Q: Which surface of the target does this antibody Fv cover?

A: A largely helical face of the KEOPS complex Pcc1-like subunit from an unclassified Methanoregula, where acidic and nonpolar side chains mix. All structures and binding effects here are computed, not measured.

Q: The target sequence is MQIEGTISTTHERAGCVADALRPDNLSSMETRAEGDRVITTISGRQVRSVIATVDDYLMNLAIAEDACSVSPHTAGAGRTRPAGKQEPR

The starting design is VH: EVKLVESGGGLVQPGGSRKLSCAASGFTFSNEAMAWVRQAPGKGPEWVAFITGRSGREYYADTVTGRFTISRENAKNTLYLEMSSLRSEDTAMYYCARSTFDRRTRIPFDYWGQGTSVTVSS VL: DVVMTQTPLSLPVSLGDQASISCRSSQSLEESYWSNAVHWYLQKPGQSPKLLIYKVSNRASGVPDRFSGSGSGTDFTLKISRVEAEDLGVYFCSQRFRGRYTFGGGTKLEIK

Structure prediction before any mutation:
Amino acid sequence: MQIEGTISTTHERAGCVADALRPDNLSSMETRAEGDRVITTISGRQVRSVIATVDDYLMNLAIAEDACSVSPHTAGAGRTRPAGKQEPR
Amino acid sequence: EVKLVESGGGLVQPGGSRKLSCAASGFTFSNEAMAWVRQAPGKGPEWVAFITGRSGREYYADTVTGRFTISRENAKNTLYLEMSSLRSEDTAMYYCARSTFDRRTRIPFDYWGQGTSVTVSS
Amino acid sequence: DVVMTQTPLSLPVSLGDQASISCRSSQSLEESYWSNAVHWYLQKPGQSPKLLIYKVSNRASGVPDRFSGSGSGTDFTLKISRVEAEDLGVYFCSQRFRGRYTFGGGTKLEIK
Repeated sequence: MQIEGTISTTHERAGCVADALRPDNLSSMETRAEGDRVITTISGRQVRSVIATVDDYLMNLAIAEDACSVSPHTAGAGRTRPAGKQEPR
Repeated sequence: EVKLVESGGGLVQPGGSRKLSCAASGFTFSNEAMAWVRQAPGKGPEWVAFITGRSGREYYADTVTGRFTISRENAKNTLYLEMSSLRSEDTAMYYCARSTFDRRTRIPFDYWGQGTSVTVSS
Repeated sequence: DVVMTQTPLSLPVSLGDQASISCRSSQSLEESYWSNAVHWYLQKPGQSPKLLIYKVSNRASGVPDRFSGSGSGTDFTLKISRVEAEDLGVYFCSQRFRGRYTFGGGTKLEIK
């Protein structure tokens, strides 16, 4: 049996977040940015493996979102880091 | 360069409380996840707690859940660990550690402070 | 929780020897997101741990190429092709599974 799921989250710097997540993906995962959304598909044969993957993906998502943020006191400096933060799904 | 400096350790009675601080510099603190890791003499490190950057999500080891609280003050570039109901097995060197984004990957605990010692003894 | 077991506990070597340090997890890390990401640290006497290898085989900045890591599933290995005096100390492996980090108990690399 194959289990498939999609996680879609909204971010000000969706491209930055997607690029930060993709190198950590398993071969069963695909991550892309569309506009202000990060969209990740996860598949697997075992519920436990999918749940564990989702748990650690969401932790990395929060880390990536924060790393892609721009500090309020350095806003507009032209840095590679994004502004603000967003709620995950 | 990256610097992490812990303080607030010392001798504490069992059942007591203590608050540790970690002063960070050399990086954008609010963007980086942070952790506390402790090490008893002669033992391997034991992860204690982890907190994400601006999003502030907290994770705890089972051994400290309900007794310890990780927090951060991003405006002051400072990480905290509030410890309560201390036990002799909490005796250790407590390190502040950074988990960072590299362009290609997440690297947990890429920089560690020098540590602050906590001794729980009657 | 995942337990990381290191062997040997102590590894006496002569300078210039090859050294091999093993880390085994209590359950397979291969099919979980980021859990096949075992990391290695070196702690020299009187110092805090320093990152050596991340995500199984990637050397941290400034780490010489005589250090290499490999492994998958439950079995992970750190190798040193030619031990130098600066390599002496205690080596720890670590991993993350479902938001929880664990470390091995350590392997002391010391002079024979």

With each chain numbered sequentially, what sits where?

A: Heavy CDR-H2 lies against target Met59, Ala62, Ile63 and Asp66. Light CDR-L3 meets target Asp55 and Asp56, while CDR-L1 reaches toward target Asp24 and Asn60.

Q: The first step combines heavy N31E, heavy F101V and light R98E. Is predicted binding tighter or looser?

A: Looser. Light Glu98 trades arginine's salt bridge with target Asp55 for one with Arg48, and loses a backbone hydrogen bond to Asp56. Heavy Glu31 and Val101 only graze the target, where their predecessors packed against Ala67. The pose shifts, and the new charge pair apparently cannot cover the losses.

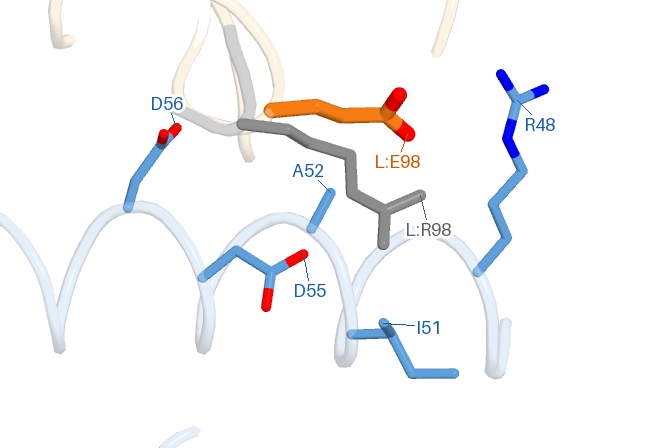
Light R98E near target Arg48, Asp55 and Asp56, with the old side chain gray, the new one orange and the target blue. Each close-up shows one of several predicted models, with close polar atoms joined by dashes; some don't hold up in repeat predictions, and the text doesn't count them.

Q: Do light E31Y, Y33F and R96H favour or disfavour the modelled complex?

A: They disfavour it. Light Tyr31 gains a backbone hydrogen bond to target Thr53, and light Phe33 still packs widely, though without tyrosine's hydrogen bond to Asn60. Light His96 makes no steady contact, whereas arginine paired with target Asp56 and bonded to Asn60. Those lost polar links may outweigh the gains.

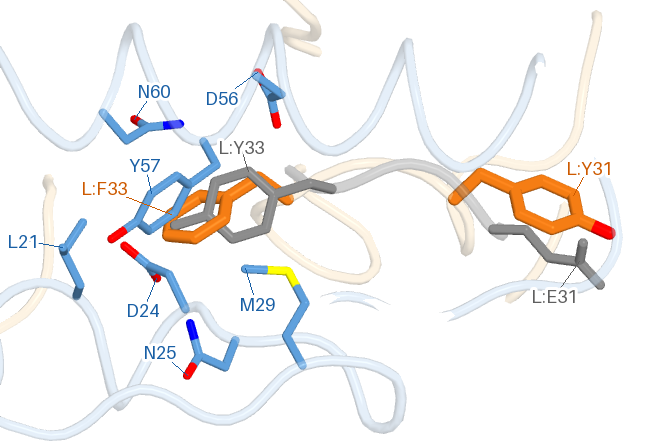
Light Y33F and E31Y near target Asp24, Met29, Asp56 and Asn60.

Q: Are heavy T52N, heavy Y59N and light R96K predicted to improve on the starting design?

A: No, they are a large setback, with no reliable pose. Heavy Thr52 only brushed the target, but heavy Tyr59 covered target Met59, and light Arg96 bonded to Asp56 and Asn60. Asparagine lacks the ring and lysine offers fewer hydrogen bonds, though the cause remains uncertain.

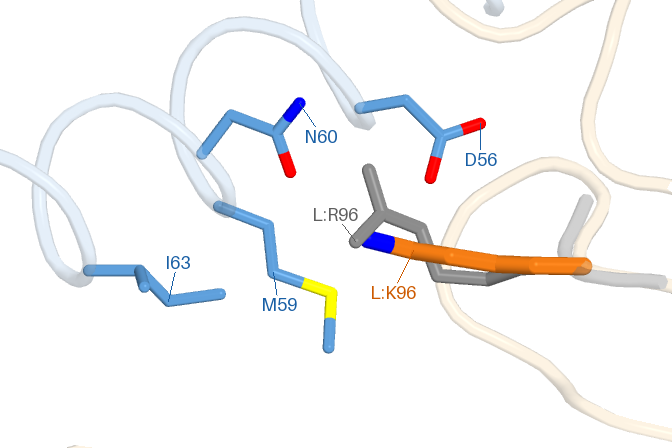
Light R96K overlaid on the earlier pose, near target Asp56, Met59 and Asn60.

Q: Characterise the predicted outcome of heavy S55T, light E31D and light G99T.

A: Improved binding, so this becomes the working design. Heavy Thr55 keeps serine's hydrogen bonds to target Asp66, adds one to the Ala62 backbone and packs against Ala62, Glu65 and Asp66. Light Asp31, unlike the loosely placed glutamate, bonds to target Ser27. Light Thr99 exchanges a backbone bond to target Asp56 for packing on Asp55 and Met59. The pose shifts, and any of these could contribute.

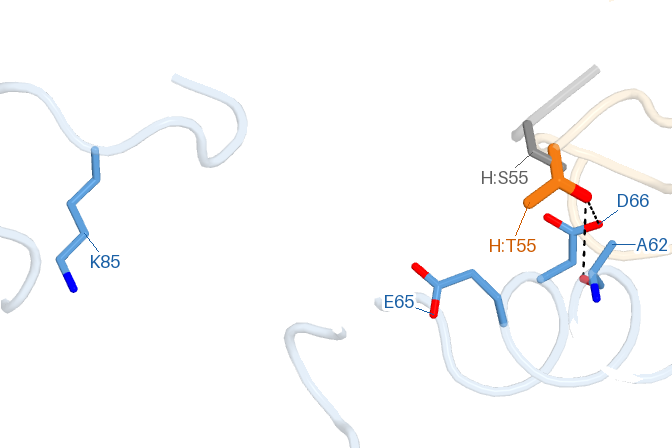
Heavy S55T beside target Ala62, Glu65 and Asp66.

Q: Is binding expected to tighten or loosen with heavy T52N, light Y33F and light Y101W?

A: To loosen greatly, and no pose is dependable. In the working design, heavy Thr52 touches target Ala62, light Tyr33 touches Asp24 and Leu26, and light Tyr101 touches Met59. Tryptophan may crowd that methionine, but the mutations cannot be separated.

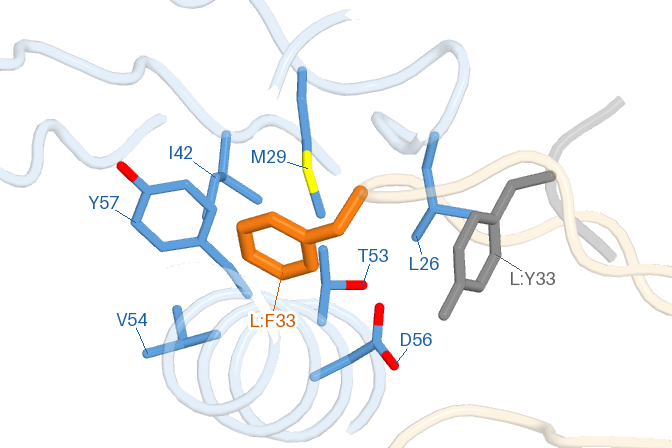
Light Y33F overlaid on the earlier pose, near target Leu26, Met29 and Tyr57.

Q: Is computed complex formation favoured by heavy F50M, light W34Y and light T99M?

A: It is strongly disfavoured, and the Fv finds no convincing placement. Heavy Phe50 packed on target Met59 and Ile63, light Trp34 on Leu26, and light Thr99 on Asp55 and Met59. Flexible methionines may replace a flat ring and a compact threonine poorly.

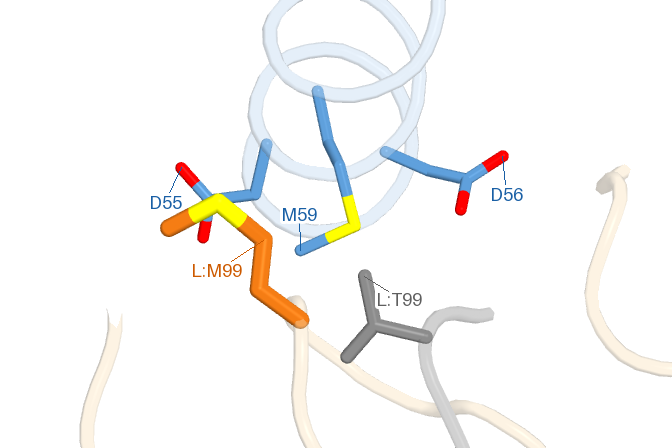
Light T99M near target Asp55, Asp56 and Met59.

Q: Is light Y33R alone a predicted improvement?

A: Yes, and it is carried forward. Tyrosine merely packed against target Asp24 and Leu26. Arginine keeps that packing, adds Asn25 and hydrogen-bonds to the backbone of Asn25 and Leu26. Its long hydrogen-bond donor seems to suit this loop, even though light Lys55 loses its salt bridge with target Asp24.

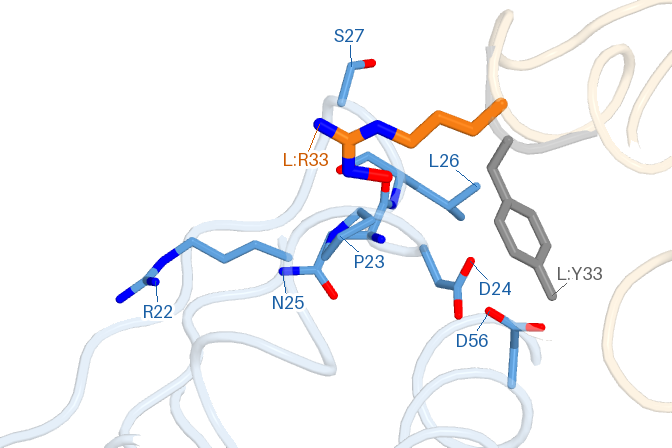
Light Y33R beside target Asp24, Asn25 and Leu26.

Q: What is the modelled outcome of heavy F27D, light R33Y and light R96I?

A: Improved binding, and the working design takes all three. The restored light Tyr33 leaves the loop to pack on target Met29, Asp56, Tyr57 and Asn60, bonding to Asn60. Light Ile96 keeps only arginine's packing on target Met59, but light Trp34 now bonds to Asp56 and packs on Asn60. The smaller isoleucine may make room for both rings. Heavy position 27 has no steady contact before or after.

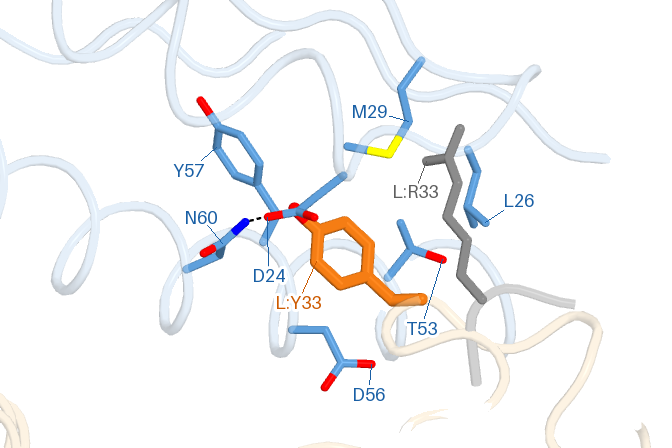
Light R33Y near target Met29, Asp56, Tyr57 and Asn60, with the old binder overlaid on the new pose.

Q: Tighter or looser predicted binding after heavy F50R?

A: Much looser, with no trustworthy pose. Heavy Phe50 rests on target Met59, and arginine probably fails to replace it because it brings a charge to a nonpolar contact.

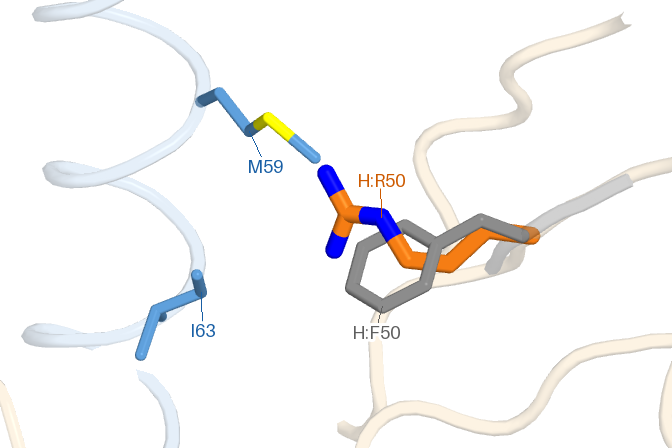
Heavy F50R overlaid on the earlier pose, near target Met59 and Ile63.

Q: Do heavy R103L, light W34Y and light R98Y favour the predicted complex?

A: They disfavour it strongly. Heavy Leu103 moves from target Cys16 to Leu21 and Asn60, and heavy Arg106 loses its salt bridge with target Asp24. Light Tyr34 bonds to target Asn60 instead of Asp56 and leaves Met59. Light Tyr98 stays on target Ala52 and removes a like-charge pairing with Arg48, but that relief seems too small to offset the disruption.

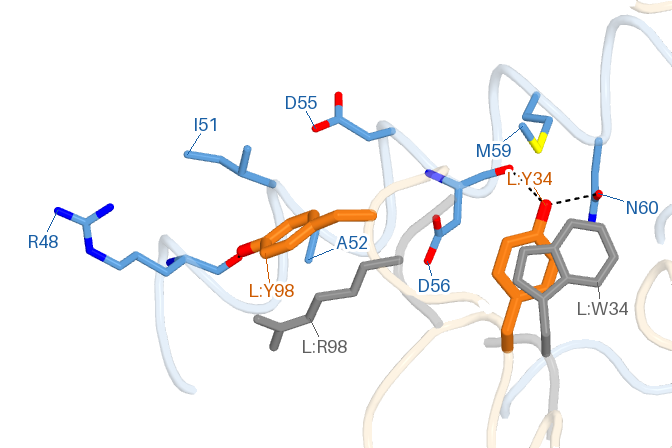
Light W34Y and R98Y near target Arg48, Ala52, Asp56 and Asn60.

Q: Should heavy G53N, Y59F and R103L improve predicted binding?

A: No, it falls sharply, and the placement is uncertain. Heavy Gly53 made a backbone hydrogen bond to target Asp66, heavy Tyr59 packed on Met59, and heavy Arg103 on Cys16. Asparagine may strain a turn that suits glycine, though nothing isolates that effect.

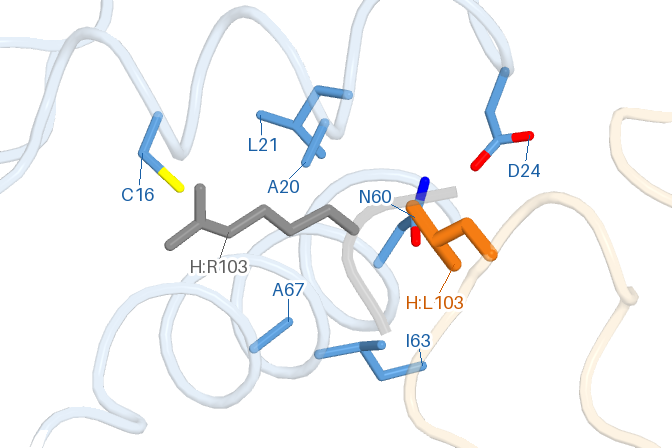
Heavy R103L overlaid on the earlier pose, near target Cys16, Ala20 and Leu21.

Q: Characterise the computed effect of heavy F50G.

A: Severely impaired binding. Glycine has no side chain to lay against target Met59, so the contact disappears and the pose shifts. Together with the arginine result, this suggests the position needs nonpolar bulk.

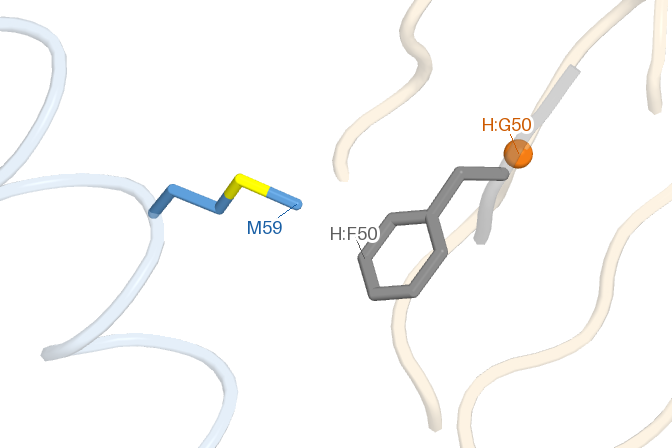
Heavy F50G beside target Met59.

Q: Do heavy N31D, heavy R103F and light S32I tighten or loosen modelled binding?

A: Neither, really, so the working design stays. Heavy Phe103 leaves target Cys16 for nonpolar Ala20, Ile63 and Ala64. However, heavy Asp31 loses asparagine's hydrogen bond to target Ser69, and heavy Arg106 loses its bond to Asn60. Light position 32 just skims target Leu26 either way. Gains and losses plausibly cancel.

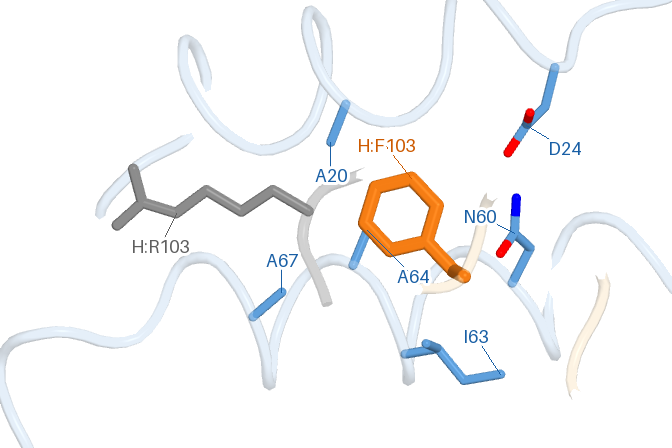
Heavy R103F near target Ala20, Ile63 and Ala64, with the old binder overlaid on the new pose.

Q: Is the complex predicted to be favoured by heavy G53N, heavy R103V and light T99R?

A: It is heavily disfavoured. Heavy Asn53 keeps the backbone bond to target Asp66, and heavy Val103 swaps Cys16 for Ala20. Light Arg99 loses packing on target Asp56 and forms no salt bridge with either nearby aspartate. Heavy Asn31 also lets go of target Ser69. These modest changes do not explain so large a drop.

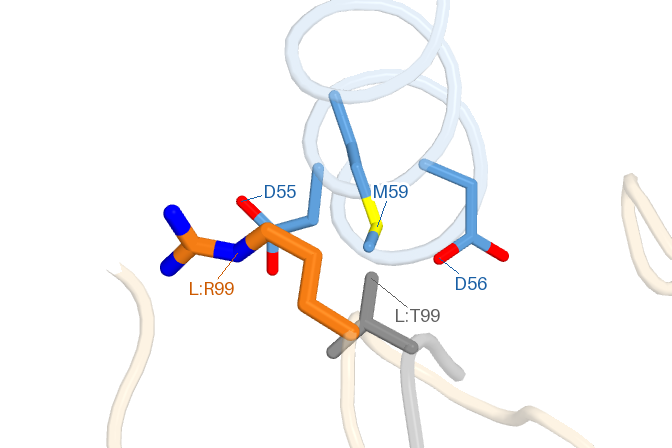
Light T99R near target Asp55, Asp56 and Met59.

Q: Are heavy T55S, light Y33R and light T99A expected to beat the working design?

A: No, they fall far behind. Heavy Ser55 keeps the bonds to target Asp66 but loses threonine's packing, and light Ala99 gives up packing on target Asp55 and Asp56. Light Arg33 now touches only target Leu26, without its earlier backbone bonds, while light Trp34 loses its bond to Asp56. Arginine's earlier benefit apparently depends on its surroundings.

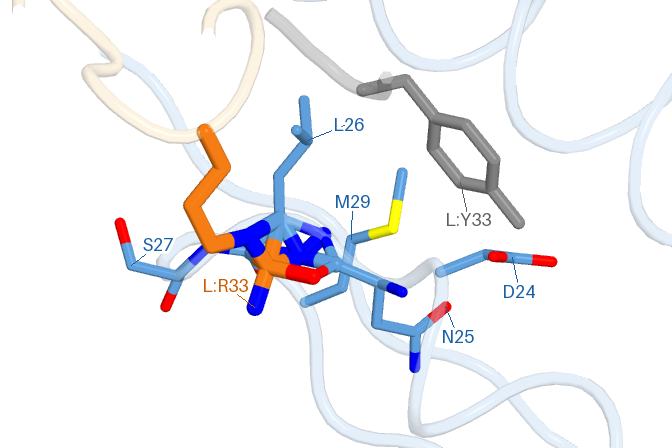
Light Y33R near target Asn25, Leu26 and Met29, with the old binder overlaid on the new pose.

Q: Describe predicted binding after light W34Y, I96W and T99H.

A: Greatly impaired. Light Tyr34 again bonds to target Asn60 rather than Asp56, light His99 loses the backbone bond to Asp56, and light Tyr33 loses its bond to Asn60. Light Trp96 touches only target Met59, as isoleucine did. The bulkier CDR-L3 may push this cluster out of place.

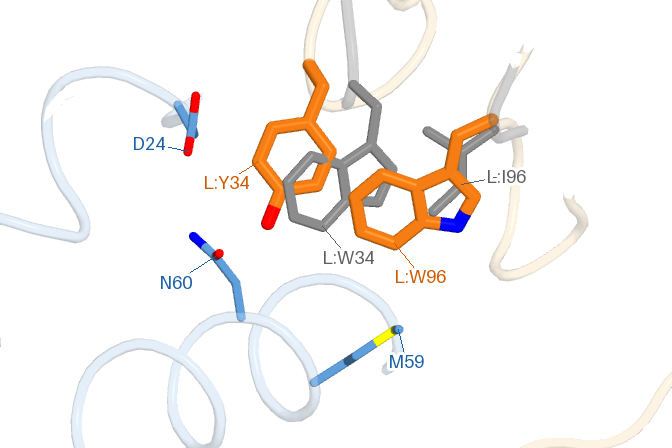
Light W34Y and I96W near target Asp24, Met59 and Asn60, with the old binder overlaid on the new pose.

Q: Which design is best overall?

A: The working design from the eighth step, predicted to bind far better than the start, with a confidently modelled interface. It carries heavy F27D and S55T, and light E31D, R96I and G99T.

Its sequence is VH: EVKLVESGGGLVQPGGSRKLSCAASGDTFSNEAMAWVRQAPGKGPEWVAFITGRTGREYYADTVTGRFTISRENAKNTLYLEMSSLRSEDTAMYYCARSTFDRRTRIPFDYWGQGTSVTVSS VL: DVVMTQTPLSLPVSLGDQASISCRSSQSLEDSYWSNAVHWYLQKPGQSPKLLIYKVSNRASGVPDRFSGSGSGTDFTLKISRVEAEDLGVYFCSQIFRTRYTFGGGTKLEIK

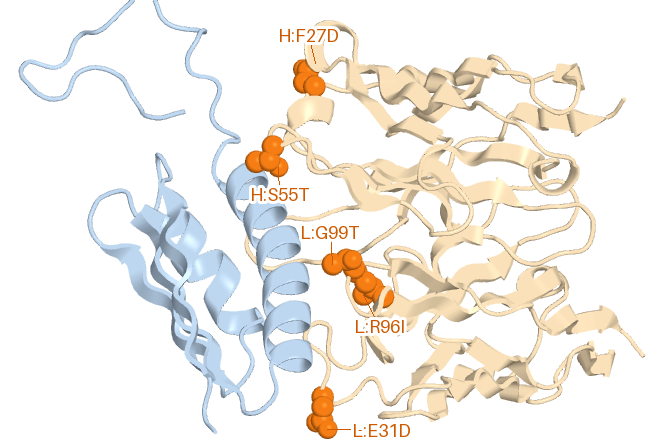
The final complex, with the target pale blue, the binder pale orange and side chains that differ from the start as orange spheres.

Q: What does this target want from a binder?

A: The predictions favour nonpolar cover for target Met59, most clearly from heavy Phe50, alongside heavy Tyr59 and light Ile96 and Tyr101. Around target Asp56 and Asn60 they favour hydrogen-bonding aromatics, light Tyr33 and Trp34, with compact light Thr99 beside them. Target Asp66 suits the CDR-H2 backbone around heavy Gly53 and the hydroxyl of heavy Thr55, while target Asp24 pairs with heavy Arg106.

They disfavour arginine or glycine at heavy position 50. Heavy T52N, heavy G53N, light W34Y and larger replacements for light Thr99 also look risky, although that evidence comes only from combined mutations.